Engineering an antibody Fv against a bacterial DUF302 domain-containing protein

The target sequence is: MKQTLLQQKYPVFHLEIAKEETSCATVDDIIARLQARIDAEPNVAEIAVFDHYAHTSSFGGDIHPEILAAKNLVFCFGYKLPDPVMLSVRPRSIGVADLGTRFVISFLEAPMEIATTAMEGWCKEIADKVVAA

The starting heavy and light variable domains are: VH: EVQLVESGGGLVQPGGSLRLSCATSGYDISKYHIHWMRQAPGKGLEWVAGIAVKTDITSHNQRFMDRFTISVDKSTSTAYMQMNSLRAEDTAVYYCARQAKAGGGSGGSTIDVWGQGTLVTVSS VL: DIQMTQSPSSLSASVGDRVTITCRASQDIDGALNWYQQKPGKAPKLLIYYADDLQSGVPSRFSGSGSGTDYTLTISSLQPEDFATYYCQQNIIALTTFGQGTKVEIK

Co-folded model of the target and the binder:
């Protein structure tokens, strides 16, 4: 995945996937694939799916004109909550947007390196088709 | 009683293939994960692969991914591991095991029940 | 991958001794560390899960501790049936790894 600095400060992982590069047709298809990966993890639990497009639309908020659908999958690594300040970095979220010809999948870097690596692996698997030249 | 029983081990020549079976009983396998581990003679435990039975999602140790594949037949409650291009270093006891939730929640999971193992020997 | 390093690789002890085995992860695993006991010719048996939780049916002389990258298994008073090989395992994610093992032998 491409790594960039959001607002020149916050590391973000993001991936653009052309629709011909994936068997997924919709944001919900991608969310379902990520949900299945979370279910396969021994110490990761799904919390919620947040429809950000519907949320922003509900009060007439402006949405970038290329965005046709947008959802956040909310989930958490770990079994225990050892420190109250951990709430600032837990739960985690993966954002999924449909831009018509492509999807954009993104998340903030997690403090735990293995969590970032796992999320990156799940996202890369969405590009499951080999595109001929 | 929850049981997992491995079979299909034996003597095979280098470059050969073997399919291991893991017969499960005493629980609903669709609600659990199954893992394969191995232990070479006199050596420690090594994780080979795992499968989330409900979704058929697999996880593989990168050291074996191109030679070993795993599957589950839900109708017979049996997991399989197909081993190809076997090498002398693959000589080991192979275990299957169930992953279940630890404690009483939707939180962490552990490998709680192991089979007795089946020996694979790769030798000329 | 997360490497798990156990120390020591073997030890000799007498019945009644306090035994301590350590396990170090190559990166933070947030307490997702399990301990197993294995006797010769037998499959491993789960003792401790998630660093410090005792598996059902395991004697209270076994305990676990640690956080981050450093974890410990303690046997408060070694019994004859505790002579075995002990393994740690991380499972913070599905790609799980085991330590190389610690053999506990009679002195």
């Amino acid at each position: 995945m491409k790594q960039t600095l959001l607002q020149q400060k916050y590391p973000v992982f993001h991936l653009e996937i052309a629709k011909e590069e994936t068997s997924c047709a919709t944001v919900d298809d991608i969310i379902a694939r990520l949900q299945a990966r979370i279910d396969a993890e021994p110490n990761v639990a799904e919390i919620a799916v947040f429809d950000h497009y519907a949320h922003t639309s509900s009060f007439g908020g402006d949405i970038h004109p290329e965005i046709l659908a947008a959802k956040n999958l909310v989930f958490c690594f770990g079994y225990k909550l050892p420190d109250p300040v951990m709430l600032s970095v837990r739960p985690r979220s993966i954002g999924v947007a449909d831009l018509g010809t492509r999807f954009v999948i993104s998340f903030l870097e997690a403090p735990m390196e293995i969590a970032t690596t796992a999320m990156e692996g799940w996202c890369k698997e969405i590009a499951d088709k080999v595109v001929a030249a | 009683e929850v049981q997992l029983v491995e079979s299909g081990g034996g003597l095979v020549q280098p470059g050969g293939s073997l399919r291991l079976s893991c017969a499960t009983s005493g629980y609903d396998i669709s609600k659990y994960h199954i893992h394969w581990m191995r232990q070479a003679p006199g050596k420690g435990l090594e994780w080979v692969a795992g499968i989330a039975v409900k979704t058929d999602i697999t996880s593989h140790n990168q050291r074996f991914m191109d030679r070993f594949t795993i599957s589950v037949d839900k109708s017979t409650s049996t997991a399989y591991m197909q081993m190809n291009s076997l090498r002398a270093e693959d000589t080991a006891v192979y275990y299957c095991a169930r992953q279940a939730k630890a404690g009483g929640g939707s939180g962490g999971s552990t490998i709680d029940v192991w089979g007795q193992g089946t020996l694979v020997t790769v030798s000329s | 991958d997360i490497q798990m390093t156990q120390s020591p690789s073997s030890l000799s002890a007498s019945v009644g001794d306090r035994v301590t085995i350590t396990c170090r992860a190559s990166q933070d695993i947030d307490g997702a560390l399990n301990w197993y006991q294995q006797k010769p010719g037998k499959a491993p048996k789960l003792l401790i899960y998630y660093a410090d939780d005792l598996q059902s049916g395991v004697p209270s002389r076994f305990s676990g501790s640690g956080s981050g990258t450093d974890y410990t298994l303690t046997i408060s008073s070694l019994q004859p049936e505790d002579f075995a090989t002990y393994y740690c395992q991380q499972n913070i994610i599905a790609l799980t790894t085991f330590g190389q093992g610690t053999k506990v032998e009679i002195k």

The site on the target includes a helical stretch from Ala36 to Ala40, the loop from Glu41 to Asn43, and the strand residues Val44 and Ala45. A second loop contributes Gly78 to Lys80, and Arg90, Met112 and Ile114 extend the surface. At the start, the heavy chain lies mainly against the helix, while the light chain covers much of the rest.

Residues labeled heavy or light belong to the antibody, and all others to the target. Numbering is sequential along each chain. All structures and binding effects here are computed, and none has been tested by experiment. Each step compares one mutation with the parent sequence, the best design up to that point.

The first step is heavy Ser109Met, in CDR-H3, and the variant's affinity probably sinks below that of the parent sequence. Methionine packs on Pro42 as serine does, so its bulk gains no new partner. Heavy Lys101 picks up contacts, but light Gln27 loses its hold on Ile114 and light Asn91 loses its backbone hydrogen bond to Asn43. The larger side chain may disturb the fit of the whole Fv.

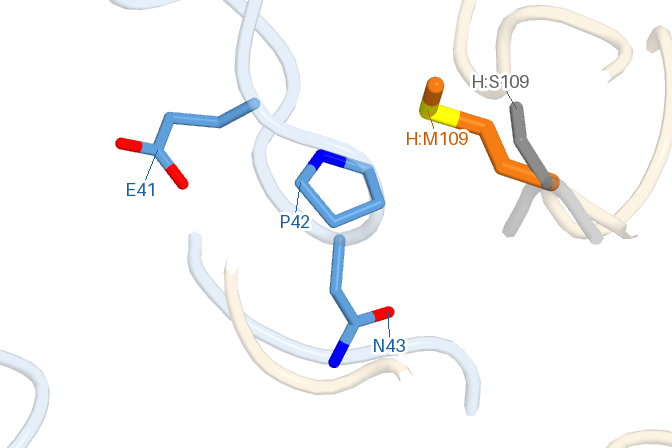
Heavy Ser109Met near Glu41, Pro42 and Asn43, with the old side chain in gray, the new one in orange and target residues in blue. In every panel, a dashed line is a polar contact in that particular model; a bond that most other predictions lack is treated as absent in the text.

For light Ile92Asn, in CDR-L3, the model estimates greatly diminished binding. Isoleucine packs against Ile114, whereas asparagine only grazes it, along with Asn43 and Met112. Light Gln27 also stops packing on Ile114. A polar amide is probably a poor cover for this hydrophobic patch, and new heavy-chain contacts with Ile38 and Asp39 do not compensate.

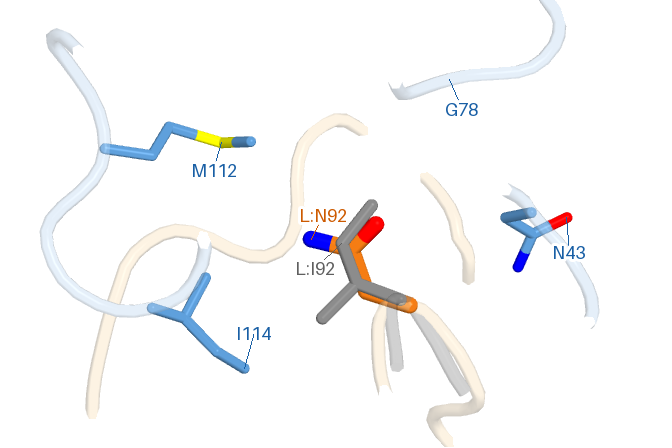
Light Ile92Asn with Asn43, Gly78, Met112 and Ile114.

With heavy Ala102Pro, in CDR-H3, predicted binding comes out about equal to that of the parent sequence. Alanine has no stable contact with the target here, and proline packs on Pro42. The added contact apparently offers little net benefit, and alanine stays.

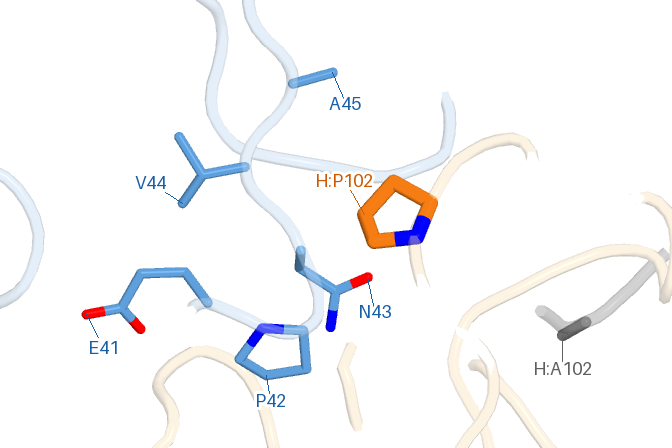
Heavy Ala102Pro beside the target segment from Glu41 to Ala45, with the old binder laid onto the new pose.

In this binder, light Asp28Glu is not expected to alter binding. Both acids at this CDR-L1 position pack on Met112, and neither forms a salt bridge, so the exact reach of the charge may matter little. Heavy Lys101 gains contacts with Asp39 and Val44, without a clear effect. Aspartate is retained.

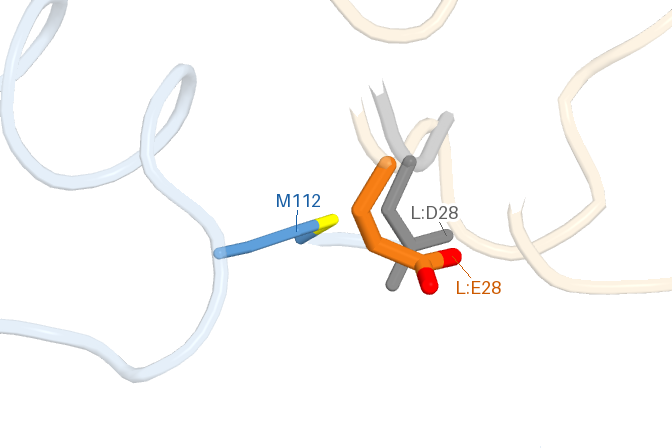
Light Asp28Glu next to Met112.

Light Asp52Glu, in CDR-L2, seems to diminish affinity in the model. Aspartate and glutamate both form a salt bridge with Lys80, so the contacts do not explain the loss. Even a mutation that preserves a charge pair can carry a cost.

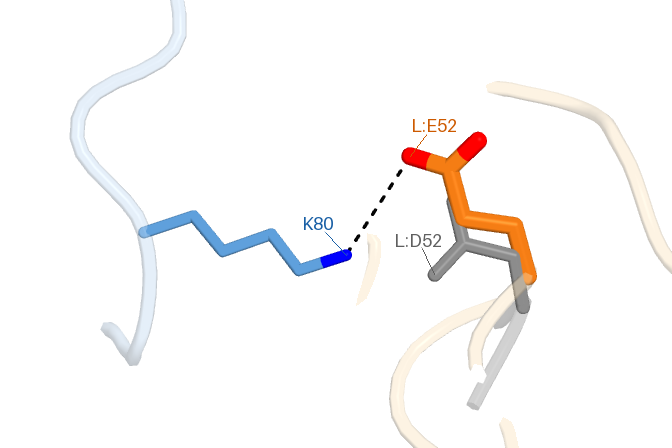
Light Asp52Glu next to Lys80.

The heavy Ser109Gly variant's affinity probably rises above that of the parent sequence. Serine packs on Pro42, while glycine only brushes Pro42 and Asn43. Meanwhile, heavy Lys101 gains hydrogen bonds to the backbone of Ile38, Glu41 and Val44. Two of these also appear with methionine at heavy position 109, so they are unlikely to be the whole explanation. Together, the two mutations suggest that CDR-H3 settles best with minimal bulk or greater backbone freedom here. Heavy Gly109 joins the parent sequence.

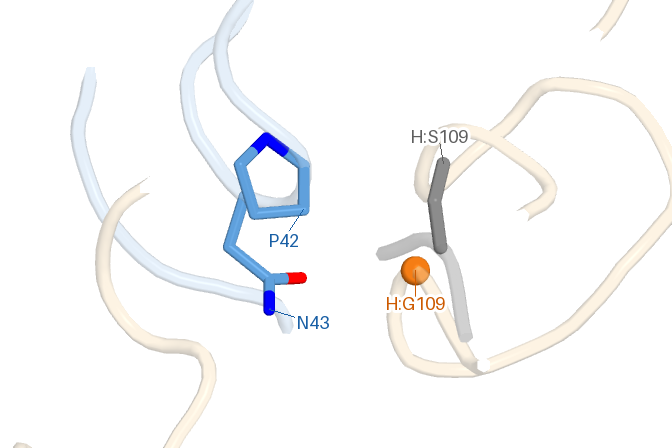
Heavy Ser109Gly with Pro42 and Asn43.

The model estimates that heavy His33Lys, in CDR-H1, weakens binding. In the current parent, histidine packs on Ala40 and hydrogen-bonds to the backbone of Asp39. Lysine makes only glancing contact with Ala40 and Pro42. Despite gains elsewhere, including a salt bridge from heavy Lys54 to Asp39, the flexible chain seems unable to replace a compact ring that both packs and bonds.

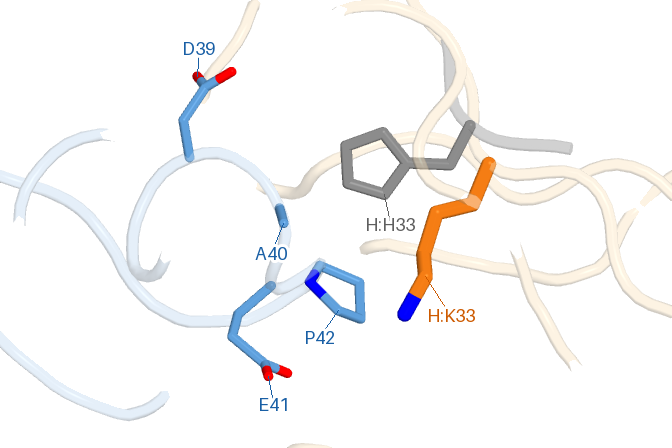
Heavy His33Lys beside Asp39, Ala40, Glu41 and Pro42.

With light Asp30Arg, in CDR-L1, computed binding comes out far weaker than for the parent sequence. Both residues pack on Met112, but aspartate forms a salt bridge with Arg90, whereas arginine brings a second positive charge close to it. Exchanging attraction for repulsion is the likely cause. Hydrogen bonds to Glu41, Asn43 and Ile114 also disappear, suggesting that the disturbance spreads.

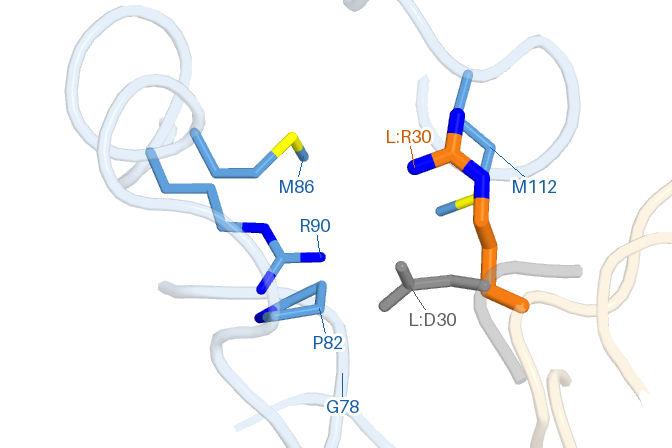
Light Asp30Arg with Gly78, Pro82, Met86, Arg90 and Met112.

Light Tyr50Met, in CDR-L2, is predicted to reduce binding. Tyrosine packs across Gly78, Tyr79 and Lys80 and hydrogen-bonds to the backbone of Tyr79. Methionine keeps the bond from its own backbone to Lys80, but packs only on Tyr79 and makes no hydrogen bond to it. This loop appears to suit a broad ring with a polar tip.

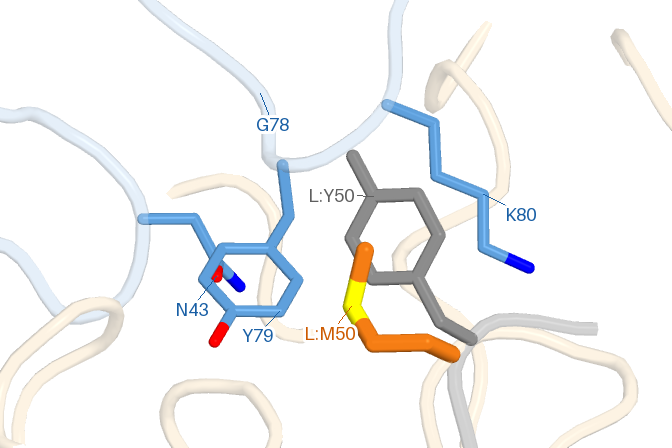
Light Tyr50Met with Asn43, Gly78, Tyr79 and Lys80.

Heavy Ala102Ile seems to enhance affinity in the model. With heavy Gly109 in place, the alanine now packs on Asn43 and shares a backbone-to-backbone hydrogen bond with Pro42. Isoleucine keeps both contacts and also reaches Val44, Ala45 and Tyr79. Its branched side chain plausibly buries nonpolar surface that a methyl group cannot cover. Elsewhere, heavy Lys101 gains packing on Asp39 and light Tyr50 on Asn43. Heavy Ile102 is carried forward.

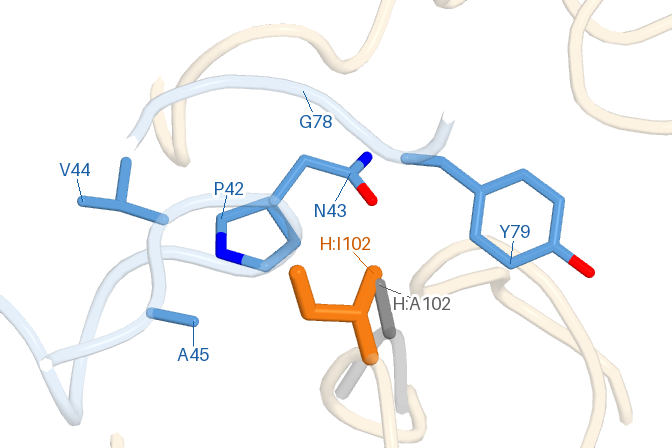
Heavy Ala102Ile with Pro42, Asn43, Val44, Ala45, Gly78 and Tyr79.

The affinity of heavy Ala52Ser, a CDR-H2 variant, probably stays level with that of the parent sequence. Both small residues pack on Ala40, and the added hydroxyl finds no hydrogen-bond partner on the target. Alanine remains.

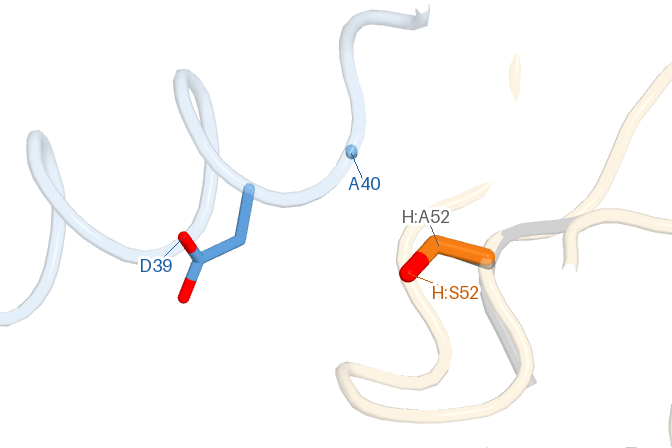
Heavy Ala52Ser beside Asp39 and Ala40.

The model estimates that heavy Thr55Val, also in CDR-H2, boosts binding. Threonine packs on Ala36, and valine packs on both Ala36 and Asp39. The two are nearly the same shape, with a methyl replacing a hydroxyl. Because that hydroxyl makes no hydrogen bond to the target, a fully nonpolar side chain probably lies more favorably against the helix. Heavy Val55 enters the parent sequence.

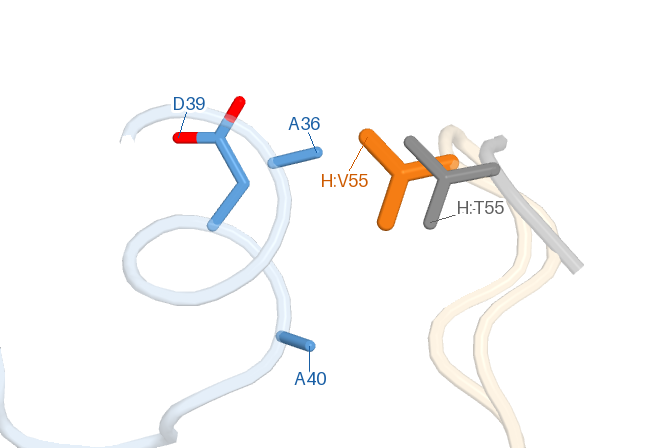
Heavy Thr55Val with Ala36, Asp39 and Ala40.

With heavy Gly108Ser, in CDR-H3, predicted binding is about the same as for the parent sequence. Glycine lies at the fringe of Asn43 and Tyr79, whereas serine packs on Tyr79, and heavy Ile102 gains packing on Pro42. There appears to be room for a small side chain but little reward for it, and glycine is kept.

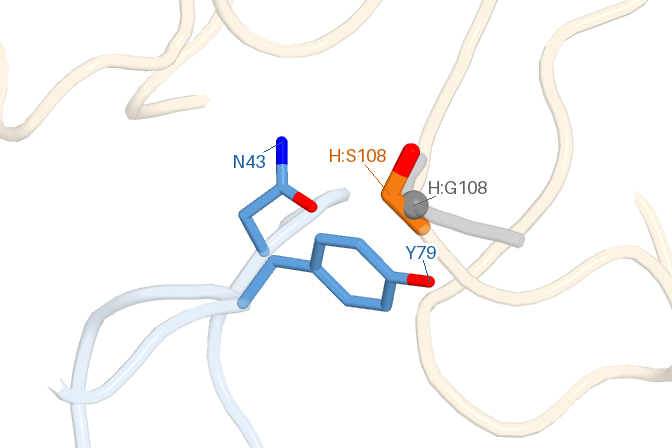
Heavy Gly108Ser with Asn43 and Tyr79.

In this binder, heavy Ile102Ala is expected to reduce binding. The return to alanine preserves the backbone bond with Pro42 and the packing on Asn43, but gives up Val44, Ala45 and Tyr79. This supports the inference that isoleucine earns its place through side-chain packing, even with heavy Val55 present.

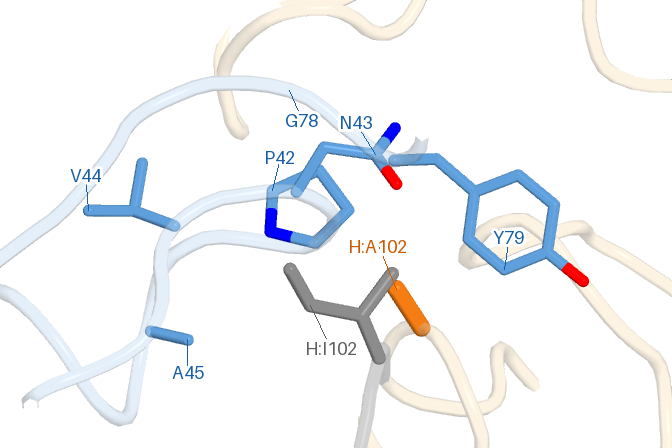
Heavy Ile102Ala with Pro42, Asn43, Val44, Ala45, Gly78 and Tyr79.

Heavy Ile57Gly, in CDR-H2, seems to lower the modeled affinity. Isoleucine lies across Ala36, Arg37 and Ala40, and glycine keeps no lasting contact with the target. Uncovering this face of the helix probably accounts for the loss, so isoleucine stays.

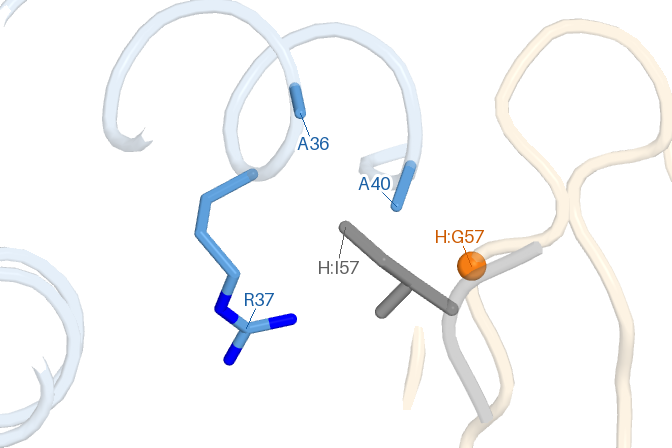
Heavy Ile57Gly with Ala36, Arg37 and Ala40.

The best design overall carries heavy Thr55Val, Ala102Ile and Ser109Gly, with the light chain unchanged. It is predicted to bind far better than the starting Fv, and its interface is modeled with confidence.

Its sequences are: VH: EVQLVESGGGLVQPGGSLRLSCATSGYDISKYHIHWMRQAPGKGLEWVAGIAVKVDITSHNQRFMDRFTISVDKSTSTAYMQMNSLRAEDTAVYYCARQAKIGGGSGGGTIDVWGQGTLVTVSS VL: DIQMTQSPSSLSASVGDRVTITCRASQDIDGALNWYQQKPGKAPKLLIYYADDLQSGVPSRFSGSGSGTDYTLTISSLQPEDFATYYCQQNIIALTTFGQGTKVEIK

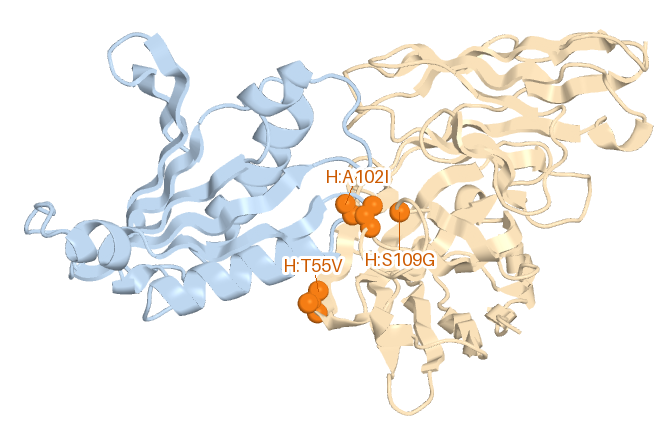
The whole final complex, with the target in pale blue, the binder in pale orange and side chains that differ from the start as orange spheres.

For this target, the predictions favor branched hydrophobic side chains on three surfaces. Heavy Val55 and Ile57 cover the helix around Ala36, heavy Ile102 reaches Val44, Ala45 and Tyr79, and light Ile92 packs on Met112 and Ile114. They also favor rings that combine packing with a hydrogen bond, namely heavy His33 at Asp39 and Ala40, and light Tyr50 along Gly78 to Lys80.

The target's positive charges are best met by acids, with light Asp30 facing Arg90 and light Asp52 and Asp53 facing Lys80. Around Pro42, the preferred arrangement has glycine at heavy position 109, with heavy Lys101 bonding to the target backbone. Light position 28 tolerates either acid, and heavy positions 52 and 108 tolerate serine.

The predictions argue most strongly against a positive charge beside Arg90 and against replacing light Ile92 with a polar residue such as asparagine. They also disfavor bulk at heavy position 109, a longer acid at light position 52, flexible chains in place of the two rings, and trimming the isoleucines at heavy positions 57 and 102.